Fitting a nanobody to a VapC family toxin

A surface that mixes leucines with charged side chains poses an awkward chemical problem. A binder has to cover the greasy parts while leaving every nearby polar group with either a partner or access to water. The site considered here, built from helices and loops on a VapC family toxin of a Synechocystis type II toxin-antitoxin system, is such a surface.

The target sequence: MKLLFDTHIILWYLEGNTNLNRNLIPVIKNPQNKLHASMASLWEVSIKVGLGKLLLDRPFCELKENLKENDFKIIDITFSDTLCNESLPLHHRDPFDRILISQAISRSMTLVSQDSKFKQYPVKILEL

The starting nanobody, 124 residues long: QVQLVESGGGLVQAGGSLKVSCAASGRGFSTYIIAWFRQAPGKEREFVSGIRGSGRTRYADSVKGRFTISRDNTKNTVSLQMDSLKPEDTAVYYCAAYPGFLKFRTTPESFYYWGQGTQVTVSS

In silico complex, binder last:
């Protein structure tokens, strides 16, 4: 499966946080799954670190290589993604969540999230 | 996918020394936290020692000053030198790993990759 991970799932995985659904671990380990992280998630993390709302034990500049070493492909935001965003229903206001949903739709990816608000959108969500 | 293999377990007399090693294969090893856990018969797994990719270490209070963890990222190995061994150190020793980018965890539930374990027996 082509999987796109939301920002919280990425952070929980990288920190060993027990809020992460443990059933995701076999999915992440399965080499048949293609793991993706959005540059929008990296941007969201950079904002939280800069505001002091997120403390990292490693420098932020190491995050890209750390994700790559965990088999995540980092994807950019394309114009097609933004076209998808323009037509999304207005169920909530978080621009980072909205662009993640748009990327999952426009690129035929399954979104990985534990946030029930994503169920309101025409996006495939990984069922565990 | 990271795979972990322990070696170096065995039988040793109290007061003796033993070195256990953890060899890893796969991507991402150099940035993971690698830790040793142990499980004595009838007990739960407990944290022994852990090491970051940077070389920073943690130790359980029960082993501090007696055990030394070290890491060789060029050989993808983590070693635990165990000195002044006591009968209560008898356990199966497991190597475990997780990405550890944000925090240094010491609970088994935070670790995603596990070896099969190596037996360490300390006789009186």
């Amino acid at each position: 499966m082509k999987l796109l991970f939301d920002t919280h799932i990425i952070l929980w995985y990288l920190e060993g946080n027990t809020n992460l659904n443990r059933n995701l671990i076999p999915v992440i380990k399965n080499p048949q799954n293609k793991l993706h992280a959005s540059m929008a998630s990296l941007w969201e993390v950079s904002i939280k670190v800069g505001l002091g709302k997120l403390l990292l034990d490693r420098p932020f500049c190491e995050l890209k290589e750390n994700l790559k070493e965990n088999d995540f492909k980092i994807i950019d935001i394309t114009f097609s993604d933004t076209l998808c965003n323009e037509s999304l229903p207005l169920h909530h206001r978080d621009p980072f969540d909205r662009i993640l949903i748009s990327q999952a739709i426009s690129r035929s990816m399954t979104l990985v999230s534990q946030d029930s608000k994503f169920k309101q959108y025409p996006v495939k969500i990984l069922e565990l | 996918q990271v795979q972990l293999v322990e070696s170096g377990g065995g039988l040793v007399q109290a007061g003796g020394s033993l070195k256990v090693s953890c060899a890893a294969s796969g991507r991402g090893f150099s940035t993971y936290i690698i830790a040793w856990f142990r499980q004595a018969p009838g007990k739960e797994r407990e944290f022994v020692s852990g090491i970051r990719g940077s070389g920073r270490t943690r130790y359980a209070d029960s082993v501090k000053g007696r055990f030394t963890i070290s890491r060789d990222n060029t050989k993808n190995t983590v070693s635990l030198q165990m000195d002044s061994l006591k009968p209560e150190d008898t356990a199966v020793y497991y190597c475990a790993a997780y990405p550890g980018f944000l925090k240094f965890r010491t609970t088994p539930e935070s670790f995603y990759y596990w070896g099969q374990g190596t037996q360490v027996t300390v006789s009186s």

Numbering runs sequentially along each chain, without an antibody numbering scheme. All structures and effects on binding are computed, and none has been tested experimentally. Each variant makes substitutions in the baseline, the best binder so far.

The first variant carries T31V in CDR1, where the binder's Thr31 hydrogen bonds to the target's Glu69. When T31V is modeled, the stability of the complex is about the same. Valine packs against Glu69 instead, suggesting that the hydrogen bond contributes little or that packing makes up for it. The baseline stays.

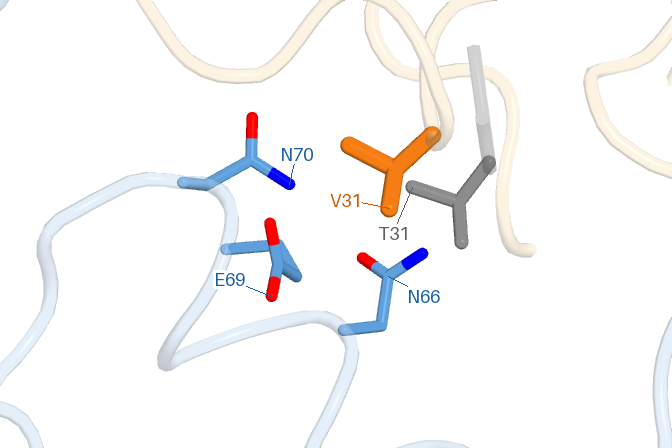
T31V beside the target's Asn66, Glu69 and Asn70, with the old side chain gray, the new one orange and target residues blue. Throughout, dashed lines are the polar contacts of just the one model drawn; the text goes by what most predictions agree on, which may be fewer bonds.

Next come R52N in CDR2 and S110N in CDR3. Arg52 forms a salt bridge with the target's Asp57, while Ser110 packs on the target's Gly16 and hydrogen bonds to its backbone. Against the baseline, this variant wins on predicted affinity. Asn52 hydrogen bonds to Asp57, and Asn110 keeps the serine's contacts. A short amide may serve Asp57 with less loss of flexibility than arginine, though the two effects cannot be separated. Both substitutions enter the baseline.

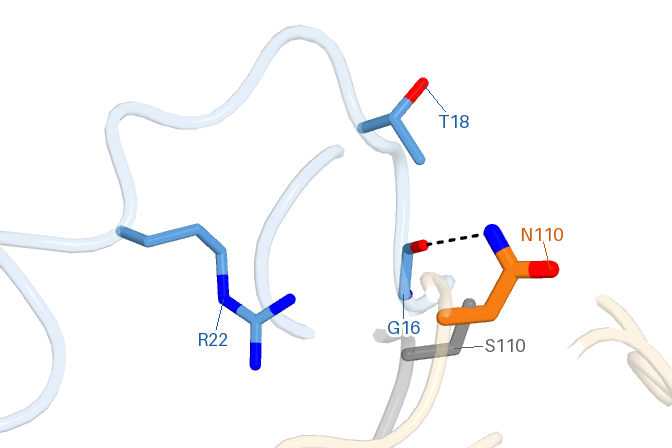
S110N near the target's Gly16, Thr18 and Arg22.

Another variant combines S54Y and R56E in CDR2 with L102F in CDR3. Ser54 hydrogen bonds to the target's Arg58, Arg56 pairs with its Asp57, and Leu102 packs among its Leu11, Leu14, Glu15 and Leu56. With these substitutions included, the binder is expected to underperform the baseline. Tyr54 and Glu56 find no lasting partners, and Phe102 retains a backbone hydrogen bond to Asp57 but loses the leucine's packing. A rigid ring may suit that hydrophobic patch poorly, but any of the three could be responsible, and none is kept.

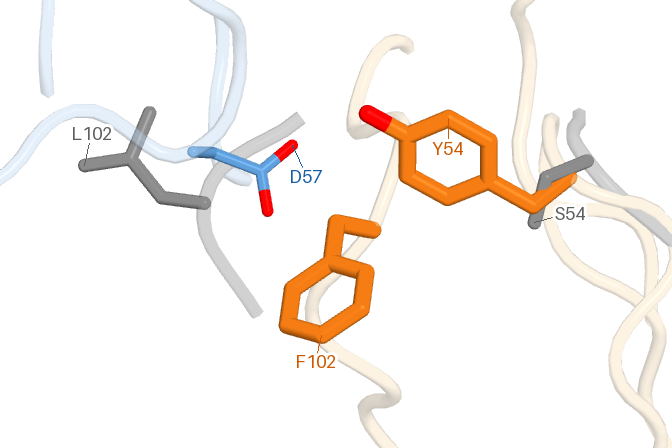
L102F and S54Y with the target's Asp57, the old binder laid onto the new pose.

Y98F removes the hydroxyl from a CDR3 tyrosine that lies against the target's Glu15 and Gly16. The modeled interaction is essentially unaffected. Phenylalanine packs on the same residues, so the ring appears to do the work. The baseline keeps tyrosine.

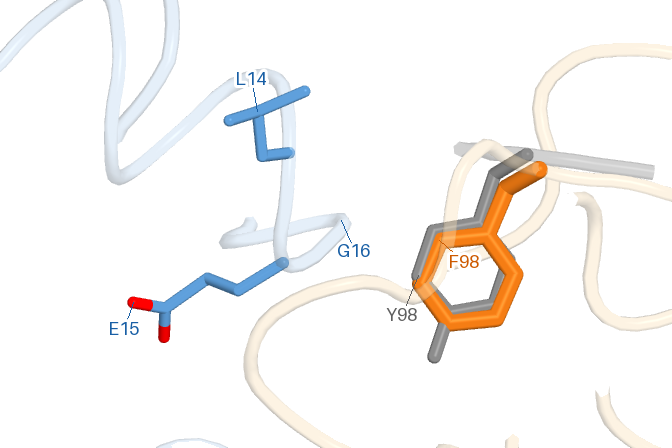
Y98F against the target's Leu14, Glu15 and Gly16.

S54W, F101Q and N110Y arrive together. Ser54 and Asn110 hydrogen bond to the target's Arg58 and Gly16, respectively. Phe101, in CDR3, sits among the target's Leu14, Leu56, Arg58, Glu62, Leu63 and Asn66, with backbone hydrogen bonds alongside. Following these substitutions, the complex shows severely impaired binding in the model. Gln101 packs only on Arg58, Trp54 merely grazes the target's Glu62, and Tyr110 trades Gly16 for the target's Thr18. Withdrawing an aromatic ring from a leucine-lined pocket is a plausible cause, though not an isolated one. The variant is dropped.

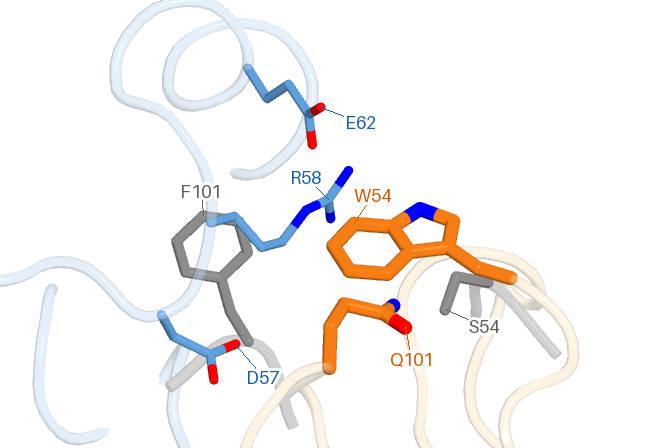
F101Q and S54W near the target's Asp57, Arg58 and Glu62, the old binder laid onto the new pose.

T31V returns, paired with F111L in CDR3. In this baseline Thr31 only brushes the target's Asn66, Glu69 and Asn70, and the backbone of Phe111 hydrogen bonds to the target's Arg22. The binder bearing both is predicted to underperform the baseline. Val31 packs on Asn66 and Leu111 keeps the Arg22 bond, but the binder's Gly100 loses its backbone bond to the target's Leu14. Since T31V alone was neutral on the starting design, Phe111 may help support the loop's shape. Neither substitution is retained.

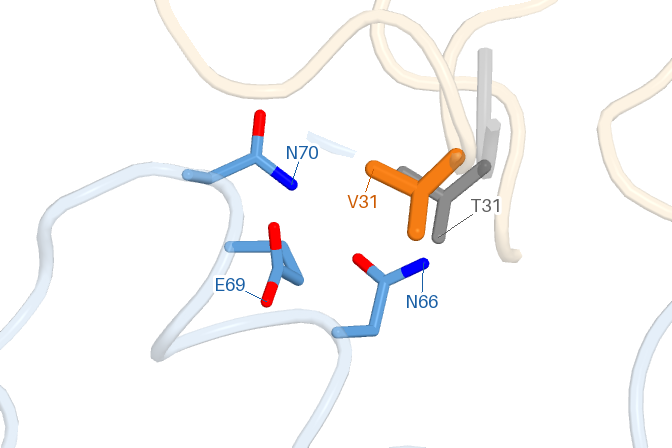
T31V with the target's Asn66, Glu69 and Asn70.

R27K in CDR1 and R105K in CDR3 exchange one positive side chain for another. Arg27 forms a salt bridge with the target's Asp71, and Arg105 binds both the side chain and the backbone of the target's Glu15. When the pair is modeled, the complex is destabilized. Lys27 hardly reaches Asp71, while Lys105 keeps its salt bridge but loses the backbone bond. Arginine's longer reach and broad hydrogen-bonding head probably matter at one or both sites, and the arginines stay.

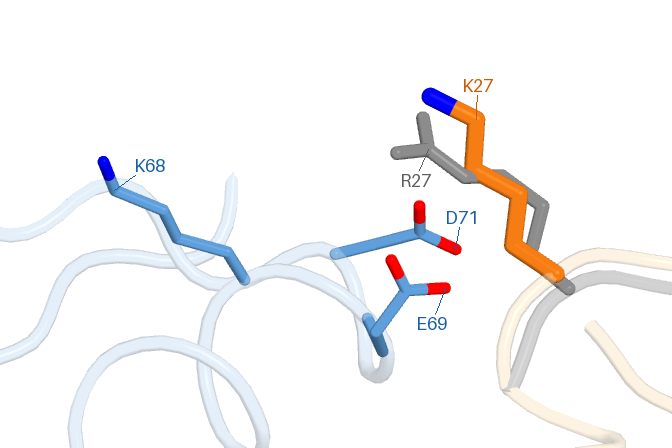
R27K near the target's Lys68, Glu69 and Asp71.

The next variant joins R56N, Y98F and F104W. Arg56 forms a salt bridge with the target's Asp57, Tyr98 rests on its Glu15 and Gly16, and Phe104 in CDR3 makes only glancing contact with Asp57. Against the baseline, this variant wins on predicted affinity by a wide margin. Trp104 packs on Asp57 and hydrogen bonds to it, and the neighboring Lys103 gains packing and a backbone bond with the target's Leu55. Phe98 packs as before. Asn56 has no steady contact, and the binder's Arg105 loses its bonds to Glu15.

Tryptophan is an appealing explanation, since its indole offers both a broad face and an NH donor, but F104W is never tested alone. All three substitutions are carried forward.

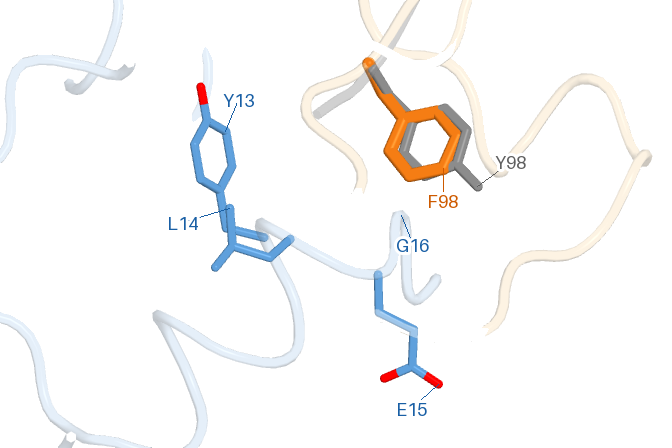
Y98F beside the target's Tyr13, Leu14, Glu15 and Gly16.

S54L replaces a serine that now packs against the target's Arg58. As long as S54L is included, the binder is expected to fall far behind the baseline. Leucine still touches Arg58, but the binder's Asn52 loses its packing on the target's Asp57, and some CDR1 packing goes too. A larger side chain may shift how the loops sit, although the contacts only partly explain so large a loss. Serine stays.

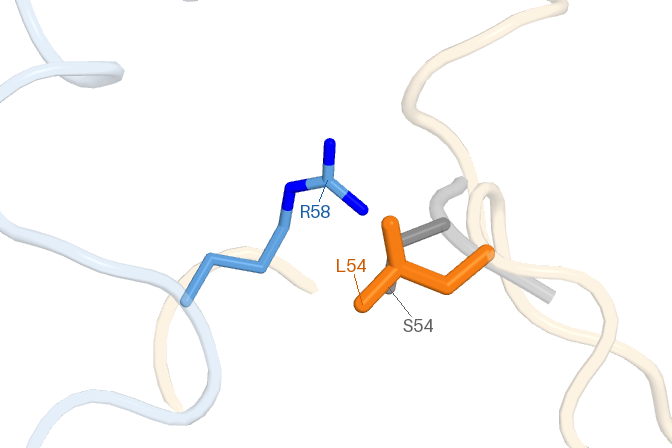
S54L next to the target's Arg58.

P99L, E109Y and F111N all fall in CDR3. Pro99 packs on the target's Tyr13, the backbone of Glu109 hydrogen bonds to its Arg22, and Phe111 lightly touches that arginine. The predicted interaction suffers badly. No reliable binding pose emerges, so there are no new contacts to interpret. Losing proline's rigidity or the bulk of Phe111 might disturb the loop. The baseline stands.

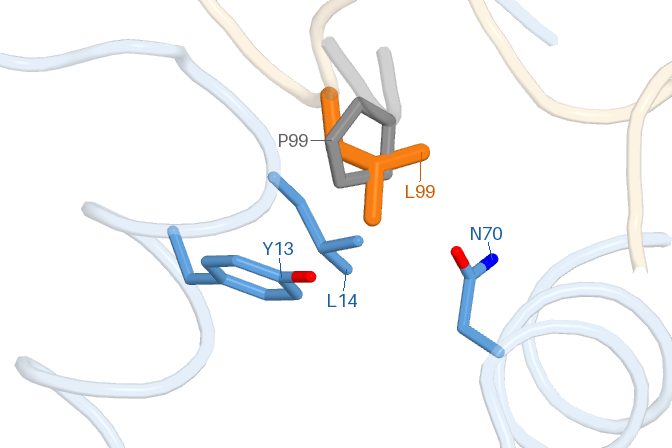
P99L with the target's Tyr13, Leu14 and Asn70, the variant laid onto the earlier design's pose.

Y32F, G53D and Y112G span all three CDRs. Tyr32 skims the target's Tyr13 and Asn70, and Gly53 skims its Arg58. Tyr112 packs on the target's Tyr13, Gly16, Arg22 and Ile25 and hydrogen bonds to the backbone of its Trp12 and Tyr13. Following these substitutions, predicted binding is greatly impaired, and the model cannot place the binder with confidence. Removing the well-connected Tyr112 side chain is the obvious suspect, though the others may contribute. None is adopted.

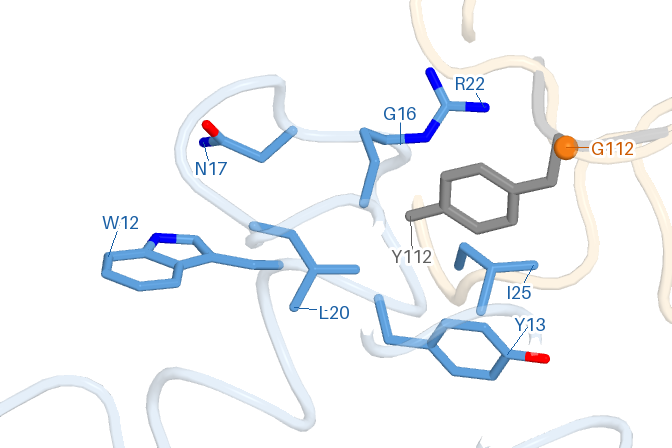
Y112G near the target's Trp12, Tyr13, Gly16, Arg22 and Ile25, the variant laid onto the earlier design's pose.

G53E, F101H and N110H alter the glycine beside the target's Arg58, the phenylalanine among its Leu14, Leu56 and Leu63, and the asparagine bonded to its Gly16 backbone. The binder bearing them performs far below the baseline in the prediction, again without a trustworthy pose. Histidine may be too small and polar to stand in for Phe101, and glutamate may crowd CDR2, but neither idea can be checked here. The variant is set aside.

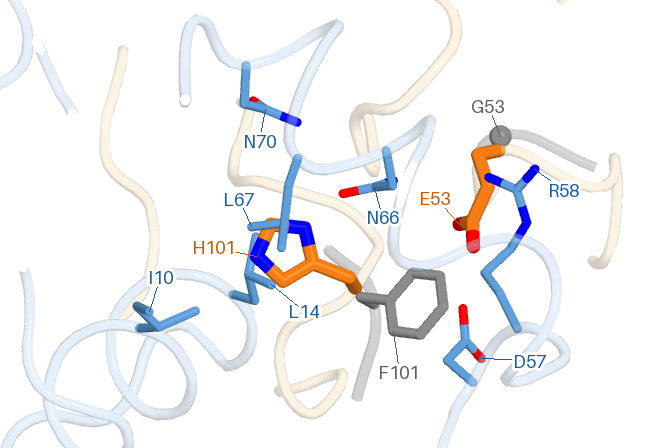
F101H and G53E around the target's Leu14, Asp57, Arg58 and Asn66, the variant laid onto the earlier design's pose.

F98V and F101L swap two rings for aliphatic side chains. Phe98 covers the target's Glu15 and Gly16, and Phe101 occupies the pocket between its Leu14, Leu56 and Leu63. When the two are modeled, the complex is strongly destabilized. Val98 scarcely meets Gly16, Leu101 packs only on the target's Asn66, and the binder's Lys103 lets go of the target's Leu55. Hydrophobicity alone seems insufficient, with ring size and flatness probably needed at one or both positions. Both phenylalanines remain.

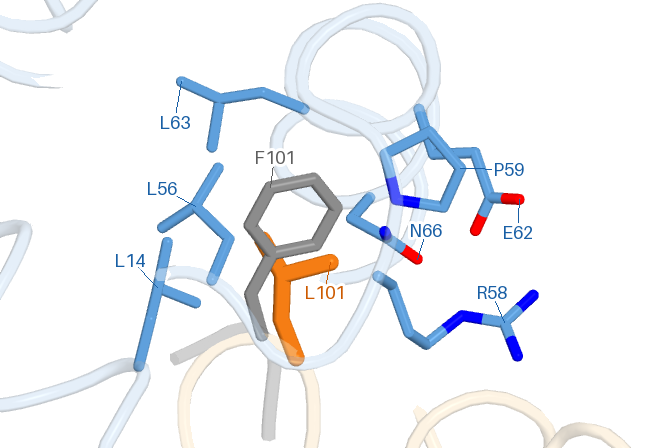
F101L among the target's Leu14, Leu56, Arg58, Glu62, Leu63 and Asn66.

T31Y enlarges a threonine that now packs on the target's Asn66 and Glu69 and hydrogen bonds to its Asn70. Against the baseline, the variant loses on predicted affinity. Tyrosine keeps that packing but loses the hydrogen bond, and the binder's Arg27 no longer packs on the target's Asp71. Because the similarly sized valine was tolerated earlier, bulk is the likelier problem. Threonine stays.

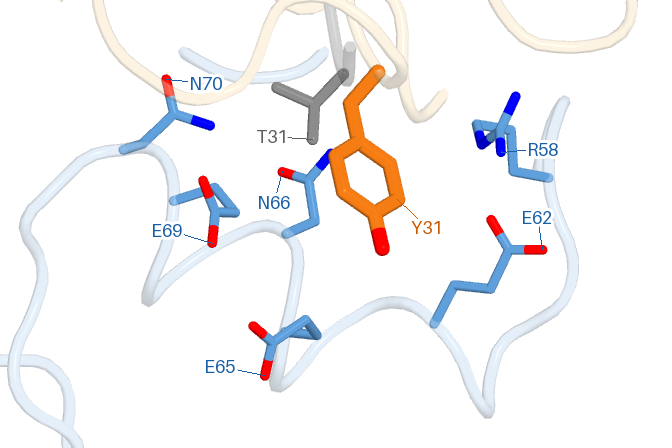
T31Y near the target's Asn66, Glu69 and Asn70.

S54D puts a negative charge where serine rests against the target's Arg58. With S54D included, the binder is expected to trail the baseline by a long way. Aspartate forms a salt bridge with Arg58, but it also lies near the target's like-charged Glu62, and the binder's Asn52 loses its hold on the target's Asp57. Repulsion may contribute, yet leucine also fared badly, which suggests that this position wants something as small as serine. The substitution is rejected.

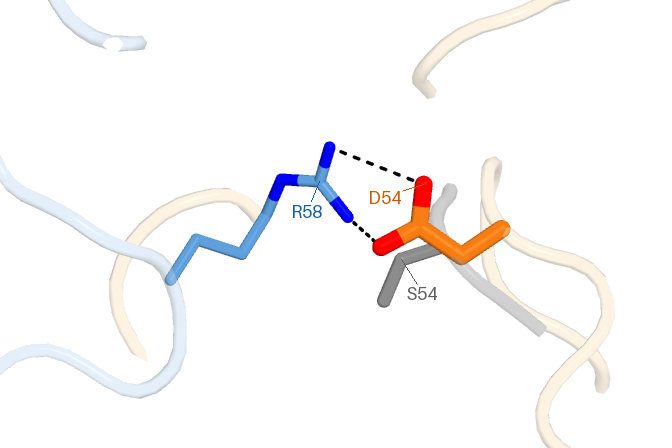
S54D beside the target's Arg58.

Y113W changes a CDR3 tyrosine that packs on the target's Ile25 and Lys29. The predicted interaction benefits. Tryptophan touches the same residues, so no new partner explains the gain, but its larger ring may better cover the isoleucine and the lysine's hydrocarbon stem. This variant becomes the baseline.

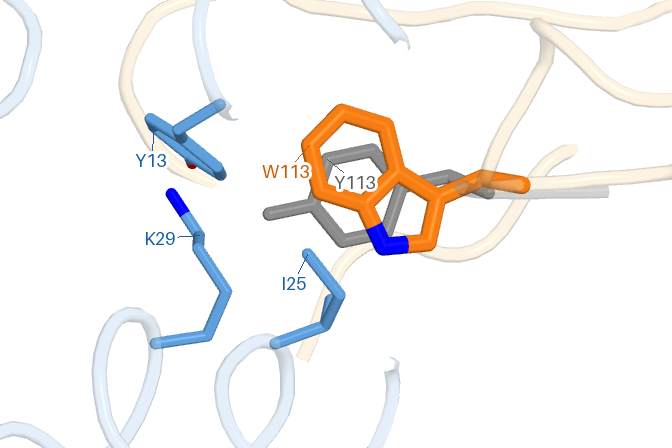
Y113W near the target's Tyr13, Ile25 and Lys29.

The best design overall carries R52N, R56N, Y98F, F104W, S110N and Y113W, and it is predicted to bind far better than the start, with a confidently modeled interface.

Its sequence: QVQLVESGGGLVQAGGSLKVSCAASGRGFSTYIIAWFRQAPGKEREFVSGINGSGNTRYADSVKGRFTISRDNTKNTVSLQMDSLKPEDTAVYYCAAFPGFLKWRTTPENFYWWGQGTQVTVSS

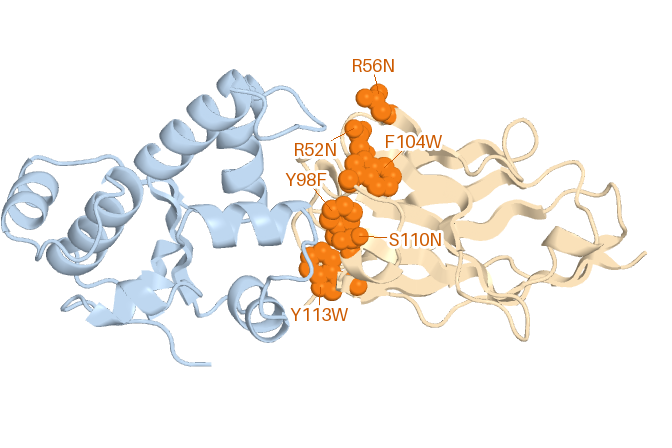
The whole final complex, with the target pale blue, the binder pale orange and side chains that differ from the start as orange spheres.

For this target, the predictions favor an interface carried mainly by CDR3. The binder's Phe101 and Leu102 fill the leucine-rich patch, Pro99 rests on the target's Tyr13, and Phe98 covers its Glu15 and Gly16. Tyr112 combines packing with hydrogen bonds to the target's backbone, and tryptophan at 113 suits the target's Ile25 and Lys29. Neutral hydrogen-bond donors, Asn52 and Trp104, serve the target's Asp57, while Asn110 meets its Gly16 and Arg27 reaches its Asp71. Many of these preferences rest on substitutions made in groups.

The predictions argue most directly against replacing the binder's Ser54 with anything larger, even for a salt bridge, and against a bulky ring at 31. With less certainty about individual positions, they also disfavor giving up the aromatic rings at 98, 101, 111 and 112, replacing Gly53 or Pro99, or swapping both Arg27 and Arg105 for lysine.